The target is an AMP-dependent synthetase/ligase domain-containing protein from Methanomicrobiales.

Target sequence, possibly a single domain: MRCGTPALIWEEKLMFLRLIEDCVGSCELVTPQLLAAPFYRGSFGTLIIPTGFANKEYSRVLPALRATKSRMERFIRSGGNLVVFGGGGEVPECYDWLPFSVRYQFAYGPREILIRRESDAVALLDGYDHTAFECDGHLTEYEGEAIAETREGDPILIEESIGEGRVILTTAHEYPSRTFITAFCSSKKETFF

Starting minibinder: MEKDKYYLVRDKKTGEYHIGYPEGNYFIFFEDGEVNLNDVEVMFEVPEKDAKEIMKMAEEYKQ

The predicted pose of the binder on its target:
């Protein structure tokens, strides 16, 4: 079985790309204009959408994600993994390209966070002080059970299994732990986008 | 939209997205086809170097 390469969707290289490379050996940078092309074909194990993708200064990323809604759902259902961070701006509907319903409240700052259920995605939060964990906001109008919430009950980490694939969505404003990156981005089956 | 520039647009009638350029009263798709300029919403401009790369991909896709 051939392991799928993780890909990060962004306008240019980020430190997060290097962190992923250090953890799992490779990570491809895919620009939003390339991703959005209807005839683009990529082959990956995991797609990563960094924090700030809905910030007005990065106007290409959110429209590109919306343009790929059907292809994104197919990718996930076929076994691809998707990791999505906070939108990073005042765009409550910034997740409207995902195959499930959730909204976003932008509100940067530290939070006390509480783990509500078991999941290997909890590793995303390892290595940080959970009494003052940096978030760029929280999720709203989510009908499922969150993995982690603020003390006030606002979700900041959720997961959804969709077909053969999985979506992790978080408003954490910290780099995920190396344990999380290794577990979620390595040894995943190659899936067409 | 400006002459000699490239864009990602959404067709208002179908909801489908296309990359291409304006010409006359139409928006011309790289993968062939067109839509009336009145029926598109511009999402963002695609830089020329990226458009040329995408154009190559479109030609390969059609073959």
């Amino acid at each position: 079985m051939r392991c799928g390469t993780p890909a990060l969707i962004w306008e240019e290289k980020l430190m997060f790309l290097r962190l992923i490379e250090d953890c799992v050996g490779s990570c491809e940078l895919v620009t939003p204009q390339l991703l959005a092309a209807p005839f683009y074909r990529g082959s990956f194990g995991t797609l990563i959408i960094p924090t700030g993708f809905a910030n007005k200064e990065y106007s290409r990323v959110l429209p590109a994600l919306r343009a790929t809604k059907s292809r994104m759902e197919r990718f996930i259902r076929s076994g691809g993994n998707l990791v999505v961070f906070g939108g990073g701006g005042e765009v409550p509907e910034c997740y409207d390209w995902l195959p499930f319903s959730v909204r976003y409240q932008f509100a940067y700052g530290p939070r006390e966070i509480l783990i509500r259920r078991e999941s290997d995605a909890v590793a995303l939060l390892d290595g940080y002080d959970h009494t003052a964990f940096e978030c760029d906001g929280h999720l709203t109008e989510y009908e499922g059970e969150a993995i982690a919430e603020t003390r006030e009950g606002d979700p900041i980490l959720i997961e959804e299994s969709i077909g053969e694939g999985r979506v992790i969505l978080t408003t954490a404003h910290e780099y995920p732990s190396r344990t999380f990156i290794t577990a979620f981005c390595s040894s995943k089956k190659e899936t067409f986008f | 939209m400006e002459k000699d520039k490239y864009y990602l647009v959404r067709d208002k009638k179908t909801g489908e997205y296309h990359i291409g350029y304006p010409e006359g009263n139409y928006f011309i798709f790289f993968e062939d086809g067109e839509v009336n300029l009145n029926d598109v919403e511009v999402m963002f401009e695609v830089p020329e170097k990226d458009a040329k790369e995408i154009m190559k991909m479109a030609e390969e896709y059609k073959q």

All structures and effects on binding are computed rather than measured, reflecting how a structure prediction model judges each interface.

## Variant 1: Ile54

The first swap is isoleucine 54 to valine, in the binder's helix, where isoleucine rests against the target's Phe39. The variant is predicted to bind more weakly, and no reliable binding pose emerges. Valine is one carbon smaller and may fall short of the aromatic ring.

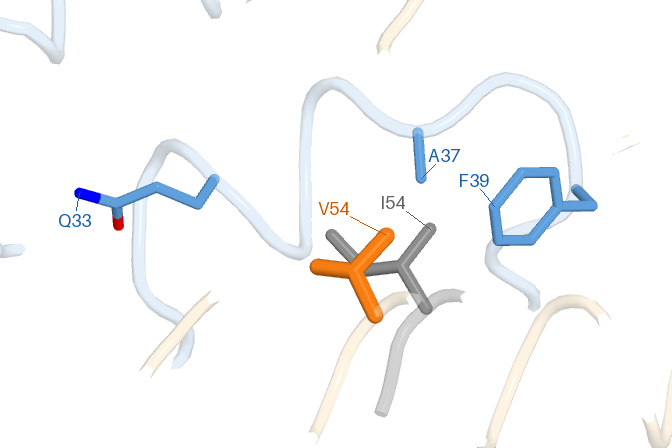
Isoleucine 54 to valine, with the old side chain gray, the new one orange, and target residues Gln33, Ala37 and Phe39 blue. Throughout, dashed lines are the polar contacts of just the one model drawn; the text goes by what most predictions agree on, which may be fewer bonds.

## Variant 2: Phe44

On the binder's fifth strand, Phe44 touches the target's Gln33, Arg60, Pro63 and Ala64. Swapping phenylalanine 44 to tyrosine makes the modelled interface deteriorate sharply. The binder cannot be placed with confidence, perhaps because the added hydroxyl lacks room or a hydrogen-bond partner.

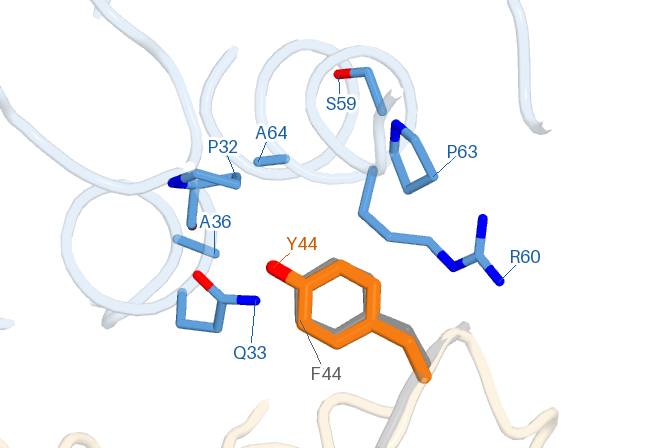
Phenylalanine 44 to tyrosine, near the target's Gln33, Arg60, Pro63 and Ala64.

## Variant 3: Leu8

Leucine 8 to tryptophan changes a residue on the binder's first strand that meets the target's Ala36. The calculation strongly disfavors it and gives no dependable pose. Tryptophan's double ring is probably too bulky for this space.

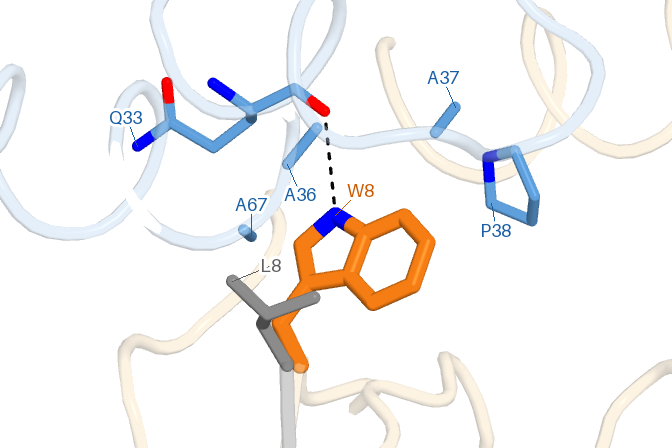
Leucine 8 to tryptophan, near the target's Ala36, Ala37 and Ala67.

## Variant 4: Glu31

Glutamate 31 to methionine alters a binder loop residue lying against the target's Phe39. The modelled interface deteriorates. Methionine still touches Phe39, while the binder's Pro47 loses contact with the target's Arg60. A charged side chain may suit this loop better, though the contacts offer no clear explanation.

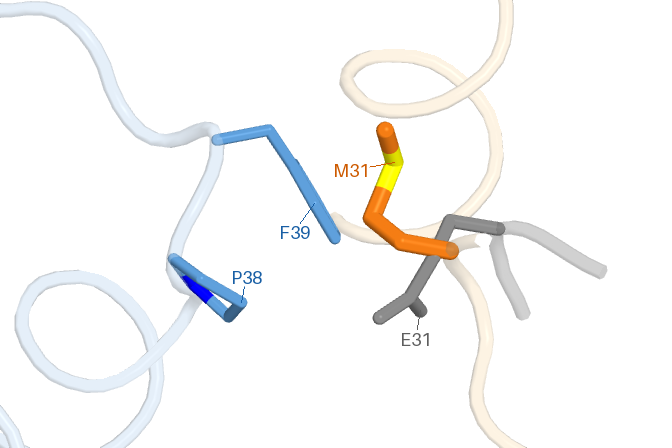
Glutamate 31 to methionine, beside the target's Pro38 and Phe39.

## Variant 5: Ile54

Isoleucine 54 to threonine revisits the binder's helix contact with the target's Phe39. Predicted binding is much weaker, and the pose is uncertain. Threonine resembles valine in size but carries a hydroxyl, so its larger penalty suggests that hydrophobicity matters here as well as reach.

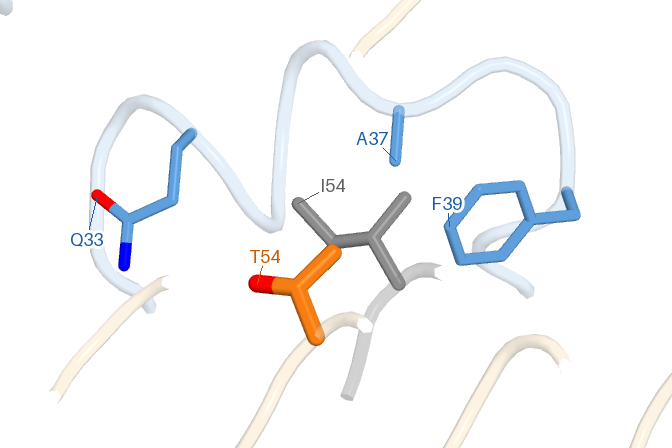
Isoleucine 54 to threonine, near the target's Gln33, Ala37 and Phe39.

## Variant 6: Phe44

Phenylalanine 44 to tryptophan enlarges the binder's ring among the target's Gln33, Arg60, Pro63 and Ala64. This variant is heavily disfavored by the calculation, with no trustworthy pose. Together with tyrosine, it suggests there is little spare room around the phenyl ring.

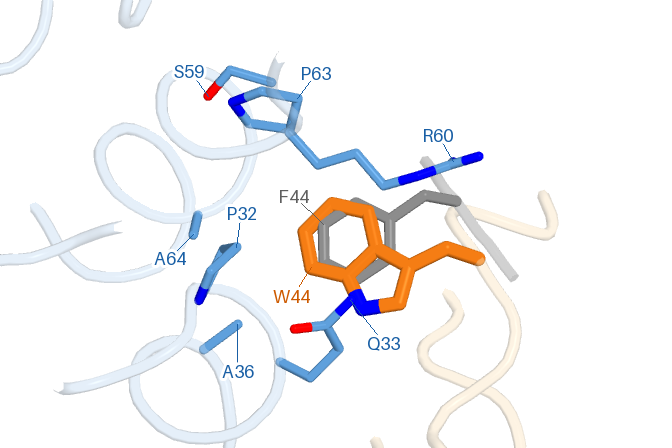
Phenylalanine 44 to tryptophan, near the target's Gln33, Arg60, Pro63 and Ala64.

## Variant 7: Leu8, Phe44 and Tyr61

This variant combines leucine 8 to aspartate, phenylalanine 44 to methionine and, in the binder's helix, tyrosine 61 to asparagine. The old residues touch the target's Ala36, the patch around Pro63, and Phe39, respectively. The modelled interface deteriorates greatly, leaving the binder's placement unresolved. Lost hydrophobic packing is a plausible cause, but no single swap can be blamed.

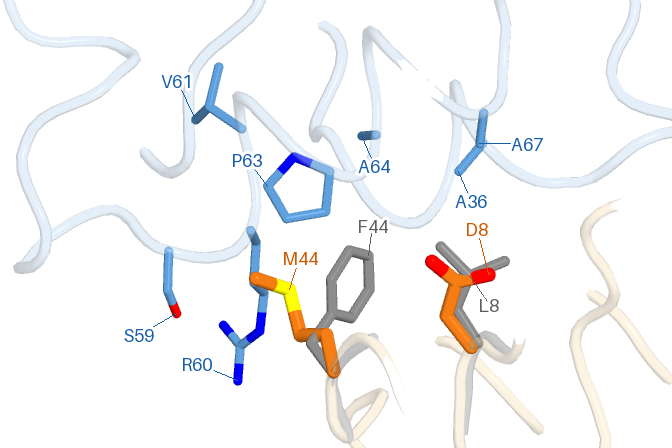
Phenylalanine 44 to methionine and leucine 8 to aspartate, laid onto the earlier design's pose near the target's Ala36, Arg60 and Pro63.

## Variant 8: Glu31, Phe44 and Tyr61

Here the swaps are glutamate 31 to tyrosine, phenylalanine 44 to leucine and tyrosine 61 to phenylalanine. The binder's Glu31 and Tyr61 both meet the target's Phe39, while Phe44 occupies the target's Pro63 patch. The variant is predicted to bind far more weakly and has no reliable pose. The effects cannot be separated, but hydrophobic character alone seems insufficient.

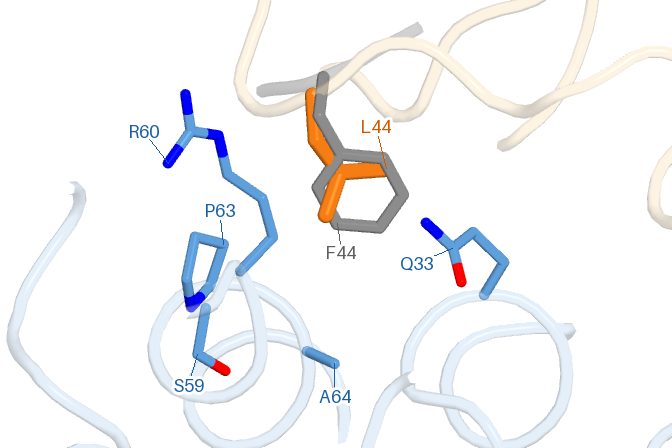
Phenylalanine 44 to leucine, near the target's Gln33, Arg60 and Pro63.

## Variant 9: Tyr17

Tyr17, on the binder's second strand, lies against the target's Arg66 and Ala67. Tyrosine 17 to glutamine is strongly disfavored by the calculation, which cannot settle on a pose. Flexible, polar glutamine probably cannot replace the flat surface that a ring offers these helical residues.

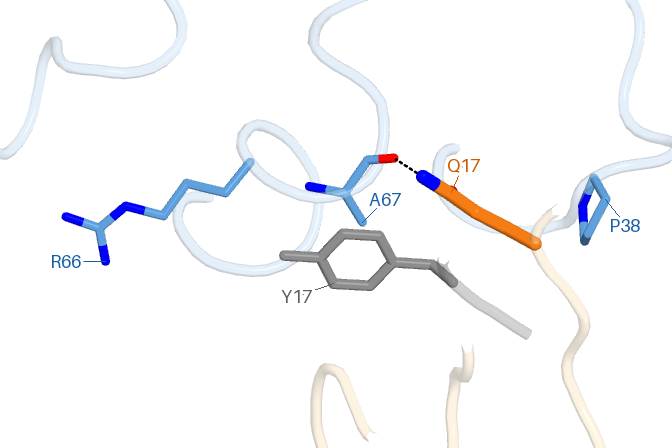
Tyrosine 17 to glutamine, near the target's Arg66 and Ala67.

## Variant 10: Met43

The starting sequence is still the best design so far. Methionine 43 to glutamate changes a residue on its fifth strand that touches the target's Pro63. The modelled interface improves, and the swap is kept.

Glutamate retains that contact. The binder's Leu8, Ile19 and Phe44 now also reach the target's Pro63, Ala36 and Pro32, respectively, while Phe44 leaves the target's Ala64 and Pro47 leaves its Arg60. The binder may be settling into a better fit. A negative charge could also complement the target's nearby arginines, although no salt bridge appears.

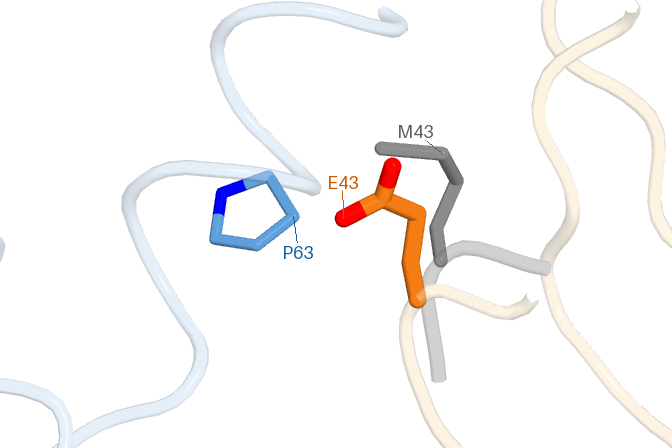
Methionine 43 to glutamate, beside the target's Pro63.

## Variant 11: His18, Phe29 and Asp50

Histidine 18 to tyrosine, phenylalanine 29 to proline and aspartate 50 to serine arrive together. The first two sit on binder strands without persistent target contacts, while Asp50, in the helix, touches and hydrogen-bonds to the target's Gln33. The variant is predicted to bind more tightly, so all three swaps carry forward.

Ser50 keeps both interactions, and the binder's Tyr18 and Pro29 still make no lasting contact. The contacts therefore do not explain the gain, and no one swap can take the credit.

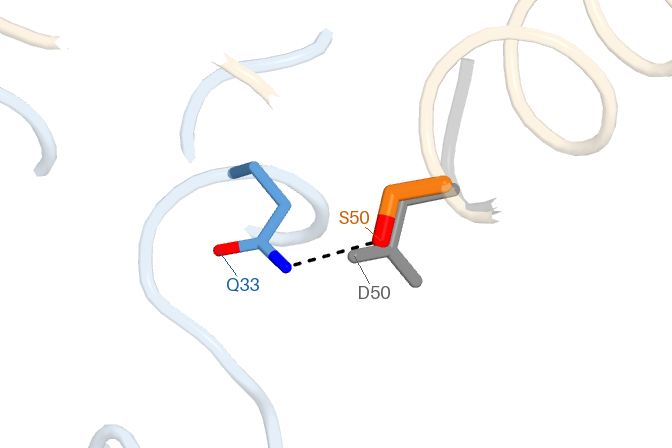
Aspartate 50 to serine, beside the target's Gln33.

## Variant 12: Val46

In the best design so far, loop residue Val46 rests on the target's Gln33. With valine 46 to histidine, the modelled interface deteriorates severely and the pose becomes unreliable. The larger, more polar ring may crowd Gln33.

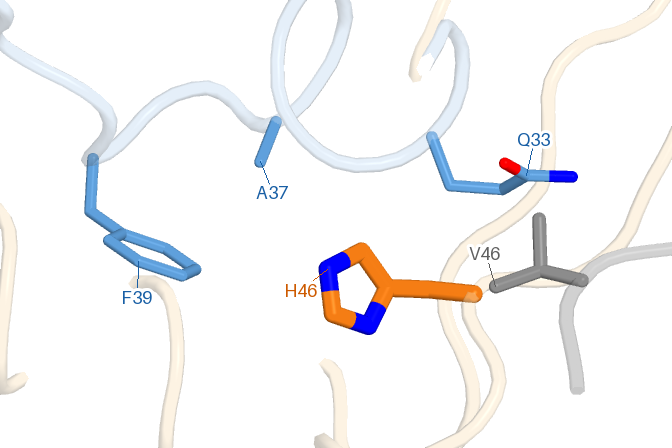
Valine 46 to histidine, near the target's Gln33, Ala37 and Phe39.

## Variant 13: Phe44

Phenylalanine 44 to isoleucine replaces the binder ring that now touches the target's Pro32, Gln33, Arg60 and Pro63. Much weaker binding is predicted. Isoleucine keeps only Arg60 and Pro63, and the binder's Leu8 also loses Pro63. A short, branched side chain apparently cannot span both target helices.

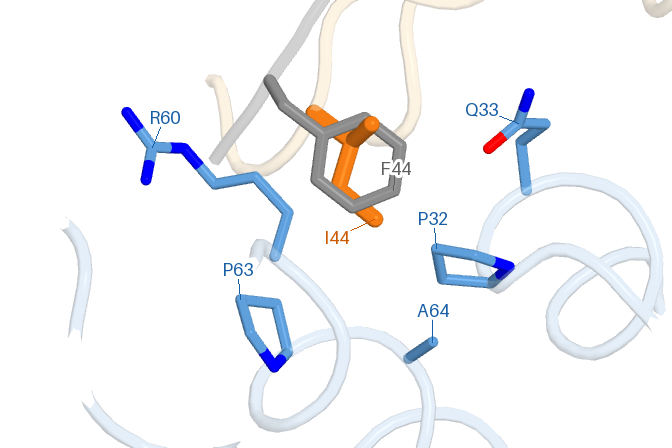
Phenylalanine 44 to isoleucine, among the target's Pro32, Gln33, Arg60 and Pro63.

## Variant 14: Ile19

On the binder's second strand, Ile19 meets the target's Ala36 and Ala37. Isoleucine 19 to methionine is favored by the calculation and joins the best design so far. Methionine holds both alanines and adds the target's Gln33 and Pro38. Its longer, unbranched chain probably follows the surface where the target's helix gives way to a loop.

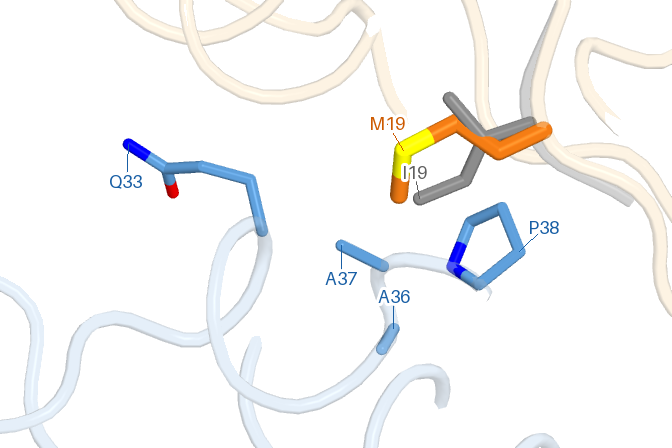
Isoleucine 19 to methionine, near the target's Gln33, Ala36, Ala37 and Pro38.

## Variant 15: Phe44

Phenylalanine 44 to leucine now comes alone, at the binder's contact with the target's Pro32, Gln33, Arg60 and Pro63. The variant is predicted to bind far more weakly. Leucine touches only Gln33 and Arg60. The binder's Leu8 also loses the target's Pro63, and Met19 loses its Gln33 and Pro38 contacts, suggesting that the phenyl ring helps seat neighboring side chains.

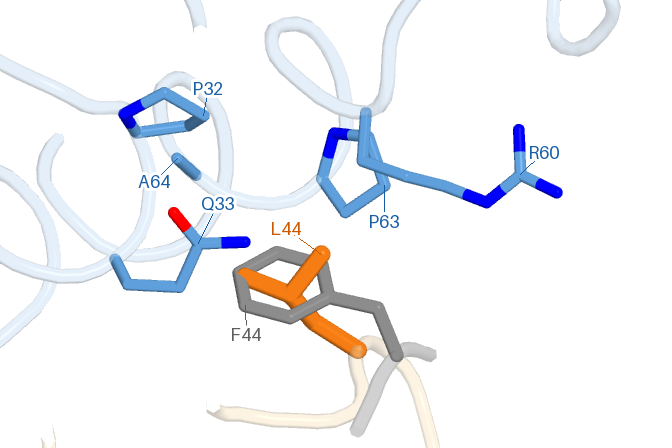
Phenylalanine 44 to leucine, among the target's Pro32, Gln33, Arg60 and Pro63.

## Variant 16: Tyr17

Tyrosine 17 to tryptophan changes the binder ring facing the target's Arg66 and Ala67. The modelled interface deteriorates. Both contacts survive, so they do not account for the decline. Given glutamine's larger penalty, an aromatic ring seems useful here, with tyrosine's shape or hydroxyl fitting better.

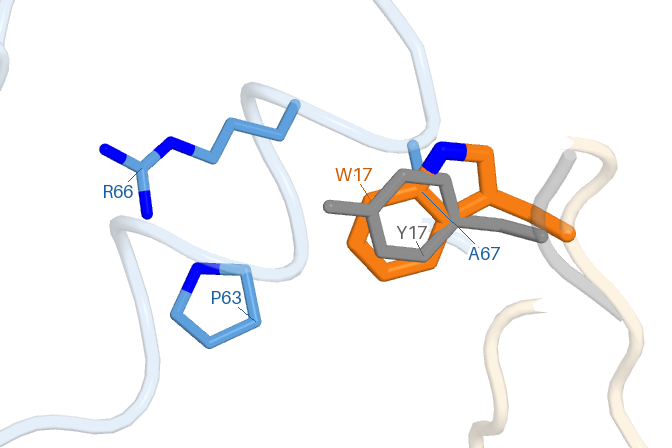
Tyrosine 17 to tryptophan, near the target's Pro63, Arg66 and Ala67.

## Variant 17: Glu31

The binder's Glu31 now touches the target's Pro38 and Phe39. Glutamate 31 to tryptophan is disfavored by the calculation. Tryptophan keeps both contacts, but the binder's Met19 loses the target's Ala37 and Pro38. As with methionine at position 31, replacing the charge with a hydrophobic group may disturb packing elsewhere.

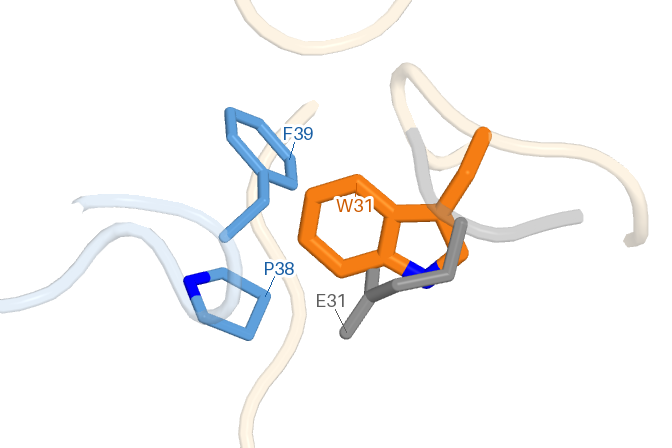
Glutamate 31 to tryptophan, beside the target's Pro38 and Phe39.

## The resulting design

The overall best is variant 14: MEKDKYYLVRDKKTGEYYMGYPEGNYFIPFEDGEVNLNDVEVEFEVPEKSAKEIMKMAEEYKQ

It carries methionine 43 to glutamate, histidine 18 to tyrosine, phenylalanine 29 to proline, aspartate 50 to serine and isoleucine 19 to methionine. Its interface is confidently modelled, and it is predicted to bind much more tightly than the starting design.

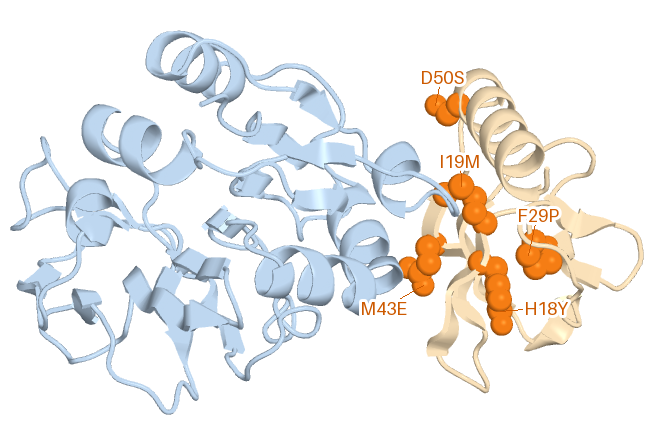
The final complex, with the target pale blue, the binder pale orange and side chains that differ from the start as orange spheres.

## What this target wants

The predictions favor closely fitted, largely hydrophobic packing. Binder position 44 prefers phenylalanine, bridging the target's Pro32 and Gln33 to its Arg60 and Pro63. Position 17 prefers tyrosine against the target's Arg66 and Ala67, and position 19 a flexible methionine reaching from the target's Gln33 to Pro38. The binder's Leu8, Val46 and Ile54 supply aliphatic packing around them.

Polar residues also have a place. The calculation favors glutamate at binder positions 31 and 43, and accepts either serine or aspartate at 50 as a hydrogen-bond partner for the target's Gln33.

In the binder, the predictions argue against larger rings or branched aliphatic side chains at 44, bulky rings at 8 and 46, glutamine or tryptophan at 17, hydrophobic replacements at 31, and smaller or more polar residues at 54.